# Minibinder variants against an archaeal SRPBCC family protein

A tryptophan in a loop near the C terminus marked the binding site on the target, an archaeal SRPBCC family protein. The site also offered leucines, lysines and aspartates to a 94-residue minibinder.

Target sequence: MQRYEKKIKIESSPEKIYNIVLDDFNTPKWNPTVSAVIETENNKIQLDTDLGGFTITNTETDENKSVIWRMEESDLESIEYILTPKTKATEVTICIEFDNKKLLKLLKKTANLCLTGLKNYIEFIEKGGDPELYNKWDLLVTP

Starting binder: SMTEEVEEFVAKFPEEERAKVKEAIRRFYYIIKGFKKEDPNVEELREDFEYLAEQIAKKLPSKISSEELLKFLRKLAELVLELGDELEIDFSKN

Backbone model:
Amino acid sequence: MQRYEKKIKIESSPEKIYNIVLDDFNTPKWNPTVSAVIETENNKIQLDTDLGGFTITNTETDENKSVIWRMEESDLESIEYILTPKTKATEVTICIEFDNKKLLKLLKKTANLCLTGLKNYIEFIEKGGDPELYNKWDLLVTP
Amino acid sequence: SMTEEVEEFVAKFPEEERAKVKEAIRRFYYIIKGFKKEDPNVEELREDFEYLAEQIAKKLPSKISSEELLKFLRKLAELVLELGDELEIDFSKN
């Protein structure tokens, strides 16, 4: 079992970030790595991602503090977001657990895209941006 | 231009598949450009790009279409490795 963590600061409250992250079906709007989220016949959530399809078997939450998605047997075991309040910001930690050590480098890059996508979306909304006009590709690549 | 090549390639697919094919190419392109910018080790990037291309191609509804997309993504990956930031593709057209 391998584990990777990455942190980013987002200029928003833990409550707002938590509510956005928890909203599974809105994920494709902001997350560059996710193209679709589908509810299966068994009332499970399936993420269509660039790394493959992942079915969430269990979601564990601590209100305004963390969300963990646990997945059926796949290269990716779990994704966790941890929200730590800071001065005028929230430190958001993504934690990914996976079995295949060969994927570490790829997952590091994918995790960075997830965090950057979340930051760009939330800060766009904080500045009064209209979610219906948001384009997740406009700010994705930075120097 | 690679923008024209993307549009010509997408046009080969049935109309109902074109949006999915174009989105797959767009996602692949932005992800691998980001990887190239972060990592100077070209040989390790080839493995990452190949894995991503294979995962993305699996999502198409037809195996024949998947093989064509995989070939196109491999070509795009090589151009990103060669040109890096100099390669720009505009996905807003058509």
């Amino acid at each position: 079992m391998q584990r990777y963590e990455k942190k980013i600061k987002i200029e928003s409250s833990p409550e707002k970030i938590y509510n956005i992250v928890l909203d599974d079906f809105n994920t494709p709007k902001w997350n560059p790595t996710v193209s679709a989220v589908i509810e299966t016949e068994n009332n499970k959530i399936q993420l269509d991602t660039d790394l493959g399809g992942f079915t969430i078997t269990n979601t564990e939450t601590d209100e305004n503090k963390s969300v963990i998605w646990r997945m059926e047997e796949s290269d990716l075991e779990s994704i966790e977001y941890i929200l730590t309040p800071k001065t005028k910001a929230t430190e958001v930690t993504i934690c990914i657990e996976f079995d295949n050590k060969k994927l570490l480098k790829l997952l590091k890059k994918t995790a960075n895209l997830c965090l950057t996508g979340l930051k760009n979306y939330i800060e766009f909304i904080e500045k009064g941006g209209d979610p219906e006009l948001y384009n997740k590709w406009d700010l994705l690549v930075t120097p | 231009s690679m923008t024209e090549e993307v549009e010509e390639f997408v046009a080969k697919f049935p109309e109902e598949e074109r949006a999915k094919v174009k989105e797959a190419i767009r996602r692949f392109y932005y992800i691998i450009k980001g990887f190239k910018k972060e990592d100077p080790n070209v040989e390790e990037l080839r493995e990452d790009f190949e894995y991503l291309a294979e995962q993305i191609a699996k999502k198409l509804p037809s195996k024949i279409s998947s093989e064509e997309l995989l070939k196109f993504l491999r070509k795009l990956a090589e151009l990103v490795l060669e040109l890096g930031d100099e390669l720009e593709i505009d996905f807003s057209k058509n």

Binder helix 2 lay against that tryptophan, W137, and target L113, while helix 3 covered target L51, L103 and L106. Each variant was made from and compared with the best design so far, the incumbent. All structures and outcomes were computed rather than measured, and real binding may differ.

## Helix 2 and the hydrophobic surface

F35->Q replaced a binder ring that rested on target L106, K109 and L113. Predicted affinity was far lower. The variant could not be placed reliably, suggesting that a polar amide was a poor substitute on this largely nonpolar patch.

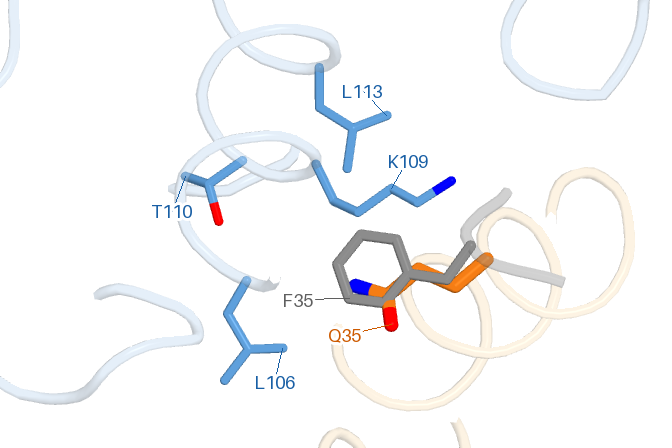
F35->Q near target L106, K109, T110 and L113, with the old side chain gray, the new one orange and target residues blue. In every panel, a dashed line is a polar contact in that particular model; the discussion ignores those that don't recur across predictions.

A24->Y and K33->I changed two helix 2 residues that had no consistent target contact. The pair outperformed the incumbent in silico and was kept. Binder I33 grazed target L140 and V141, while Y24 found no lasting partner. These sparse contacts did not explain the gain.

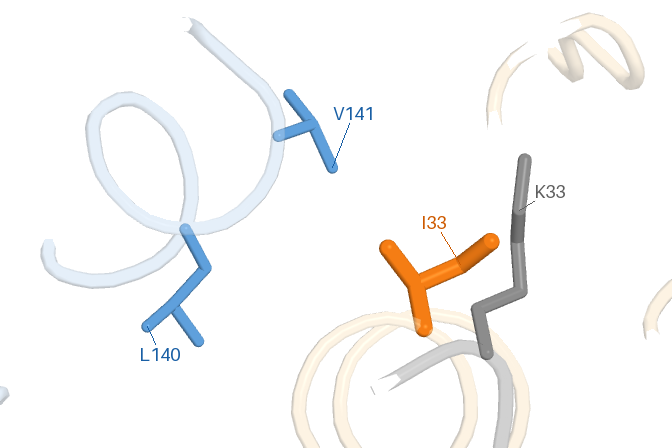
K33->I beside target L140 and V141.

I31->K altered a helix 2 residue lying against target D50 and L113, while K59->G removed a helix 3 lysine bonded to target D48 and the T49 backbone. Predicted binding was greatly reduced. No dependable complex emerged, and either mutation could have been responsible.

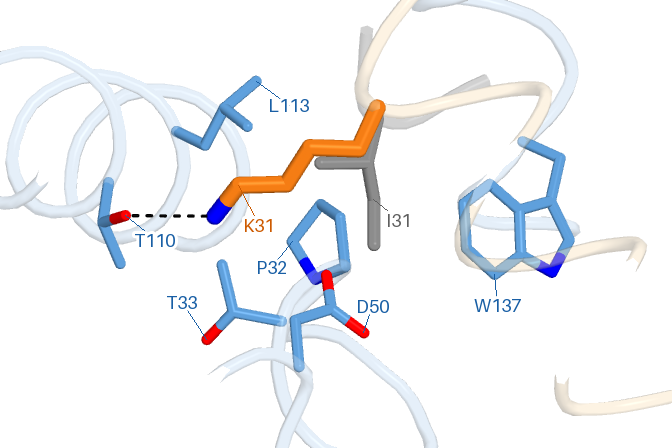
I31->K among target P32, D50, L113 and W137.

## Helix 3 and the acidic edge

Q55->K exchanged a binder glutamine that only brushed target D50 and L51. The variant was expected to be a weaker binder. The lysine formed a salt bridge with target D75, so the contacts offered no clear reason for the loss.

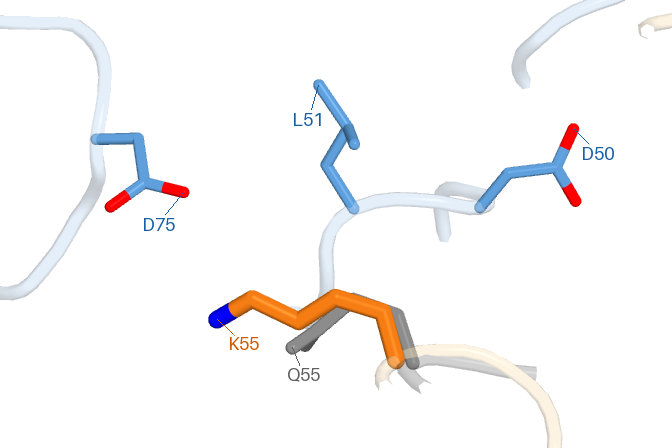
Q55->K with target D50, L51 and D75.

K59->L replaced the binder lysine that held a salt bridge to target D48 and a hydrogen bond to the T49 backbone. It underperformed by a wide margin in silico. The binding mode became uncertain, perhaps because this incumbent depended on those polar links.

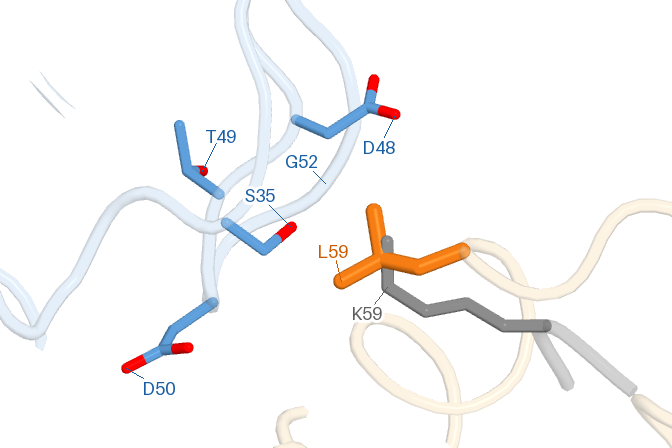
K59->L near target D48, T49 and G52.

Y51->L shortened a binder side chain spanning target L51, L103 and L106, and K59->I removed the same links to target D48 and T49. Predicted affinity fell sharply. No reliable arrangement was found. Losing the lysine may have sufficed, leaving the tyrosine's contribution unresolved.

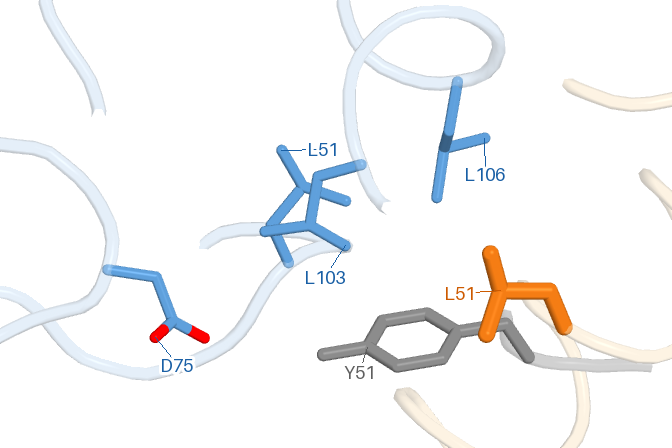
Binder Y51->L facing target L51, D75, L103 and L106.

## Charged residues around the rim

R27->D reversed a charge on helix 2, where the arginine had touched target S35 and W137, bonded to the P32 and T33 backbone, and paired with D50. Predicted binding improved, and the mutation was carried forward. Of those partners, the aspartate kept only W137. The arginine had also sat near target K136, so relief of repulsion may have outweighed the lost bonds.

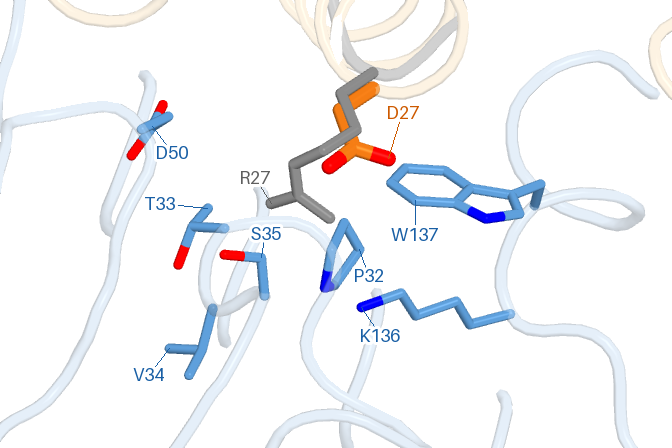
R27->D amid target P32, T33, S35, D50, K136 and W137.

E38->S and D39->Q neutralized two residues at the end of helix 2 and in the following loop. Binder E38 had hydrogen-bonded to target N112, and D39 had paired with target K109. Together they were predicted to impair binding. The serine scarcely reached N112, and the glutamine touched K109 without a salt bridge. Binder E44 also lost its bridge to target K105, so poorer charge pairing was a plausible cause.

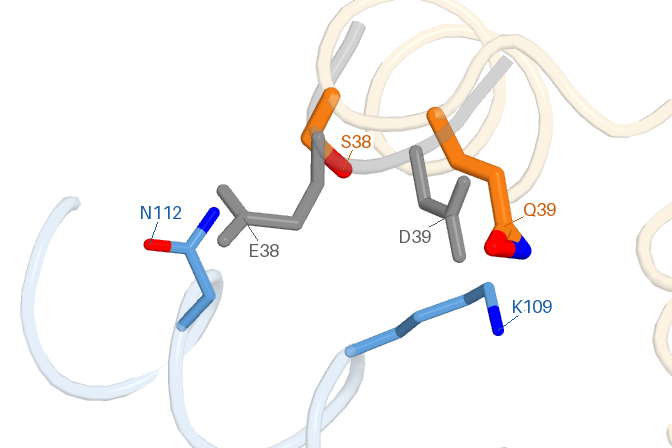
E38->S and D39->Q beside target K109 and N112.

K59->R kept the positive charge at the binder position linked to target D48 and T49. Predicted affinity was lower. The arginine retained the T49 backbone bond and added one to target S35, but lost the D48 salt bridge, which may have mattered more in this background.

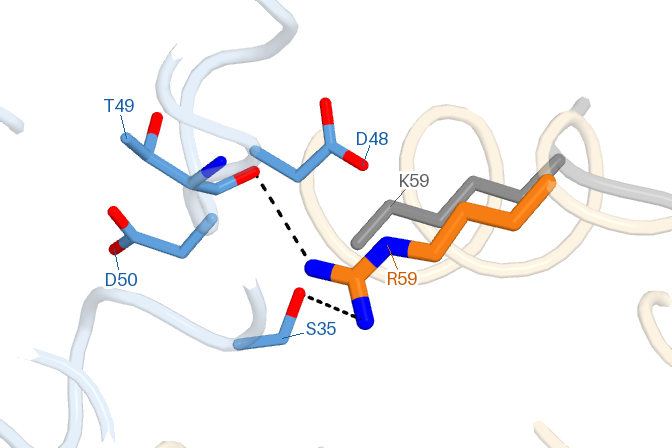
K59->R with target S35, D48, T49 and D50.

E44->D shortened a helix 3 acid that bridged target K105 and K109, and Q55->K again replaced the glutamine skimming target D50 and L51. This variant was expected to be a stronger binder and became the incumbent. Binder D44 kept the K105 bridge, while K55 lay against target L51 and paired with D75. Because Q55->K alone had underperformed, the gain could have come from D44, the combination, or the intervening change at binder position 27.

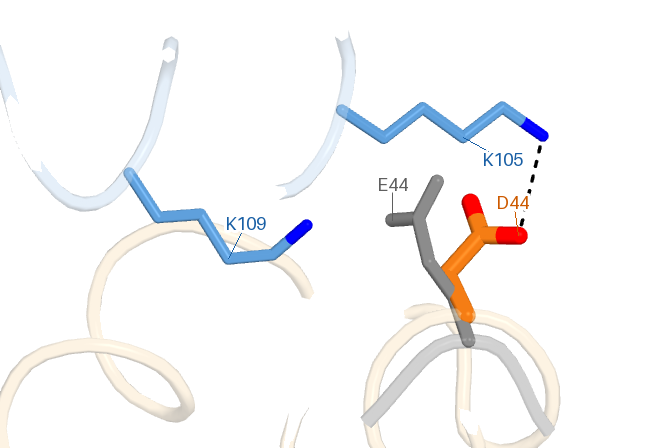
E44->D next to target K105 and K109.

## The nonpolar center

F35->A cut back the binder ring covering target L106, K109, T110 and L113. Predicted binding was severely reduced. As with glutamine, no trustworthy complex resulted, consistent with a need for a large hydrophobic side chain here.

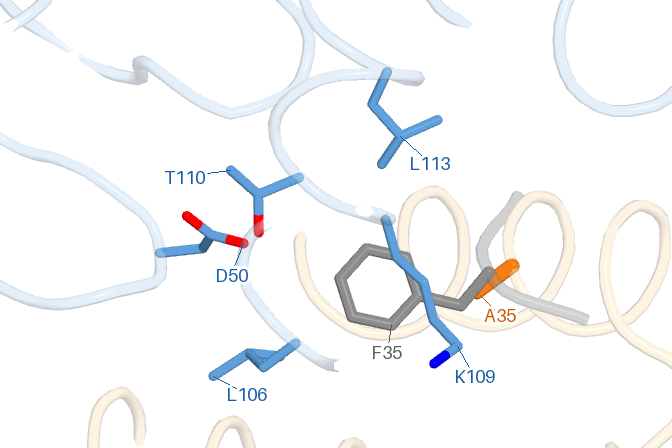
F35->A, laid onto the earlier design's pose, with target L106, K109, T110 and L113.

G34->I added a side chain where helix 2 had made only glancing contact with target L113. It outperformed the incumbent in silico and was retained. The isoleucine nestled against target L113, W137, L140 and V141, and binder Y24 gained a hydrogen bond to target D48. It probably filled a hydrophobic gap, and replacing glycine may also have steadied the helix.

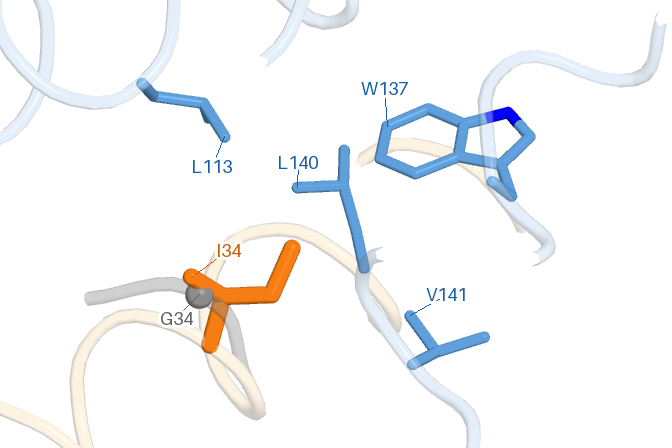
G34->I among target L113, W137, L140 and V141.

## The target's strands and neighboring loops

L52->M changed a helix 3 residue touching target D50, L51 and L106. Alongside it, K59->L replaced the lysine that bonded to target D48 and T49 and by then also touched G52. Predicted affinity was higher, and both mutations were kept. Binder M52 contacted target D50 and L106, while L59 rested on D48 and G52 without polar bonds. K59->L alone had been very damaging earlier, so the methionine or the accumulated changes, perhaps including the bond from binder Y24 to target D48, may have made the lysine dispensable.

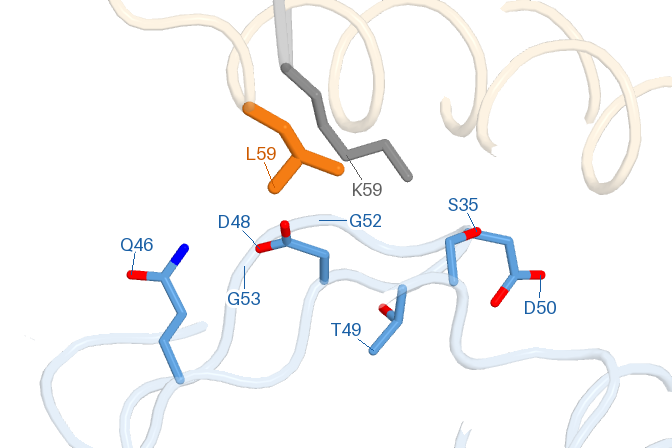
K59->L near target Q46, D48, T49, G52 and G53.

E23->R reversed the charge of a helix 2 residue that just reached target S35. Predicted binding was essentially unchanged, and the incumbent stayed. The arginine leaned on S35 and hydrogen-bonded to its backbone, but these peripheral contacts apparently added little.

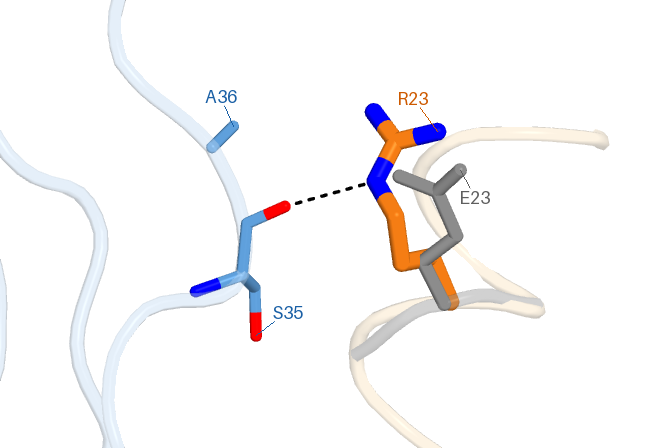
E23->R beside target S35 and A36.

Y30->N removed a binder ring lying on target W137 and V141, while I31->K introduced charge at a position touching target D50, L113 and W137. The pair was predicted to impair binding. Binder N30 kept both neighbors, whereas K31 paired with target D50 and bonded to the P32 backbone but lost W137. The new polar bonds probably did not repay the loss of nonpolar surface, although neither mutation was tested alone.

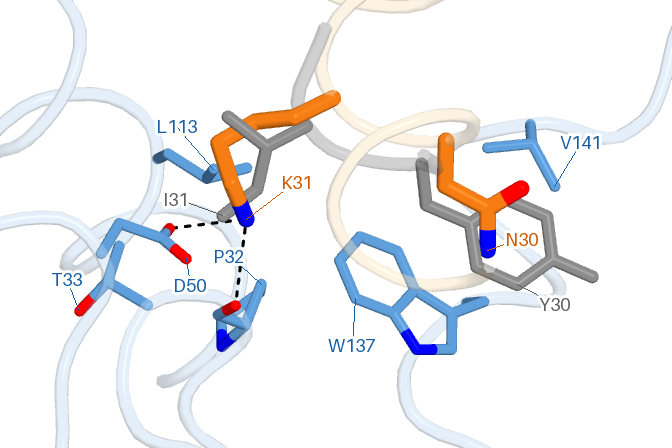
Y30->N and I31->K with target P32, D50, L113, W137 and V141.

D27->N neutralized a binder aspartate that, in this incumbent, hydrogen-bonded to target S35 and W137 and formed a salt bridge with K136. Predicted affinity was about the same, and the aspartate was retained. The asparagine touched S35 and W137 and bonded to the backbone of target V34. Avoiding arginine's positive charge or bulk thus seemed more important than supplying a negative charge.

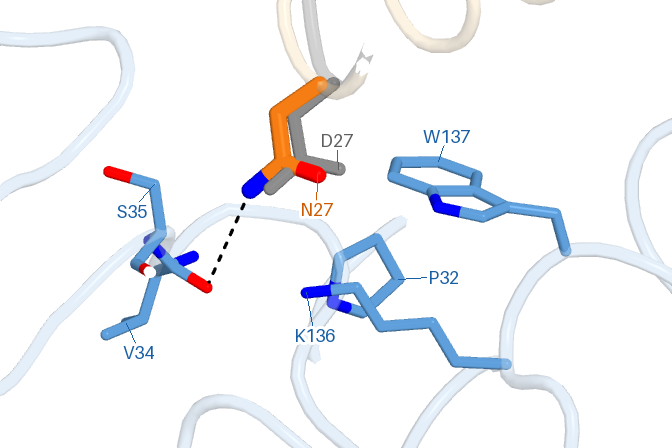
D27->N amid target V34, S35, K136 and W137.

## The interface as a whole

The best design was the variant that added L52->M and K59->L to A24->Y, K33->I, R27->D, E44->D, Q55->K and G34->I. It was expected to be a far stronger binder than the start, and its interface was modelled with confidence.

Final binder: SMTEEVEEFVAKFPEEERAKVKEYIRDFYYIIIIFKKEDPNVEDLREDFEYMAEKIAKLLPSKISSEELLKFLRKLAELVLELGDELEIDFSKN

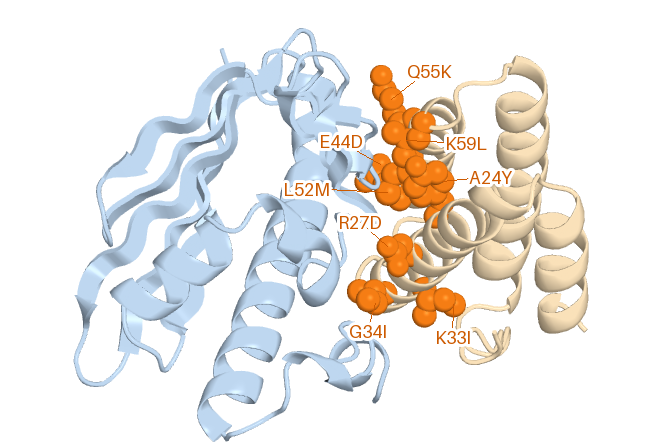
The final complex, with the target pale blue, the binder pale orange and side chains that differ from the start as orange spheres.

The predictions favored a hydrophobic face on binder helix 2, with Y30, I31 and I34 around target W137 and a bulky F35 against target K109. At binder position 27, near target K136, they preferred a small polar residue, either aspartate or asparagine. On helix 3, the favored design placed Y51 and M52 against the target's leucines, although neither contribution was isolated.

At the rim, the favored design paired binder D39, D44 and D48 with target K105 and K109, and binder K55 with target D75. Target D48 was met first by binder K59 and later by Y24 and L59. Both K55 and L59 were favored only alongside other changes, so neither should be assumed to transfer alone. The predictions argued against a small or polar residue at binder position 35, arginine at 27 or 59, neutralizing 38 and 39 together, and both combinations that put lysine at 31.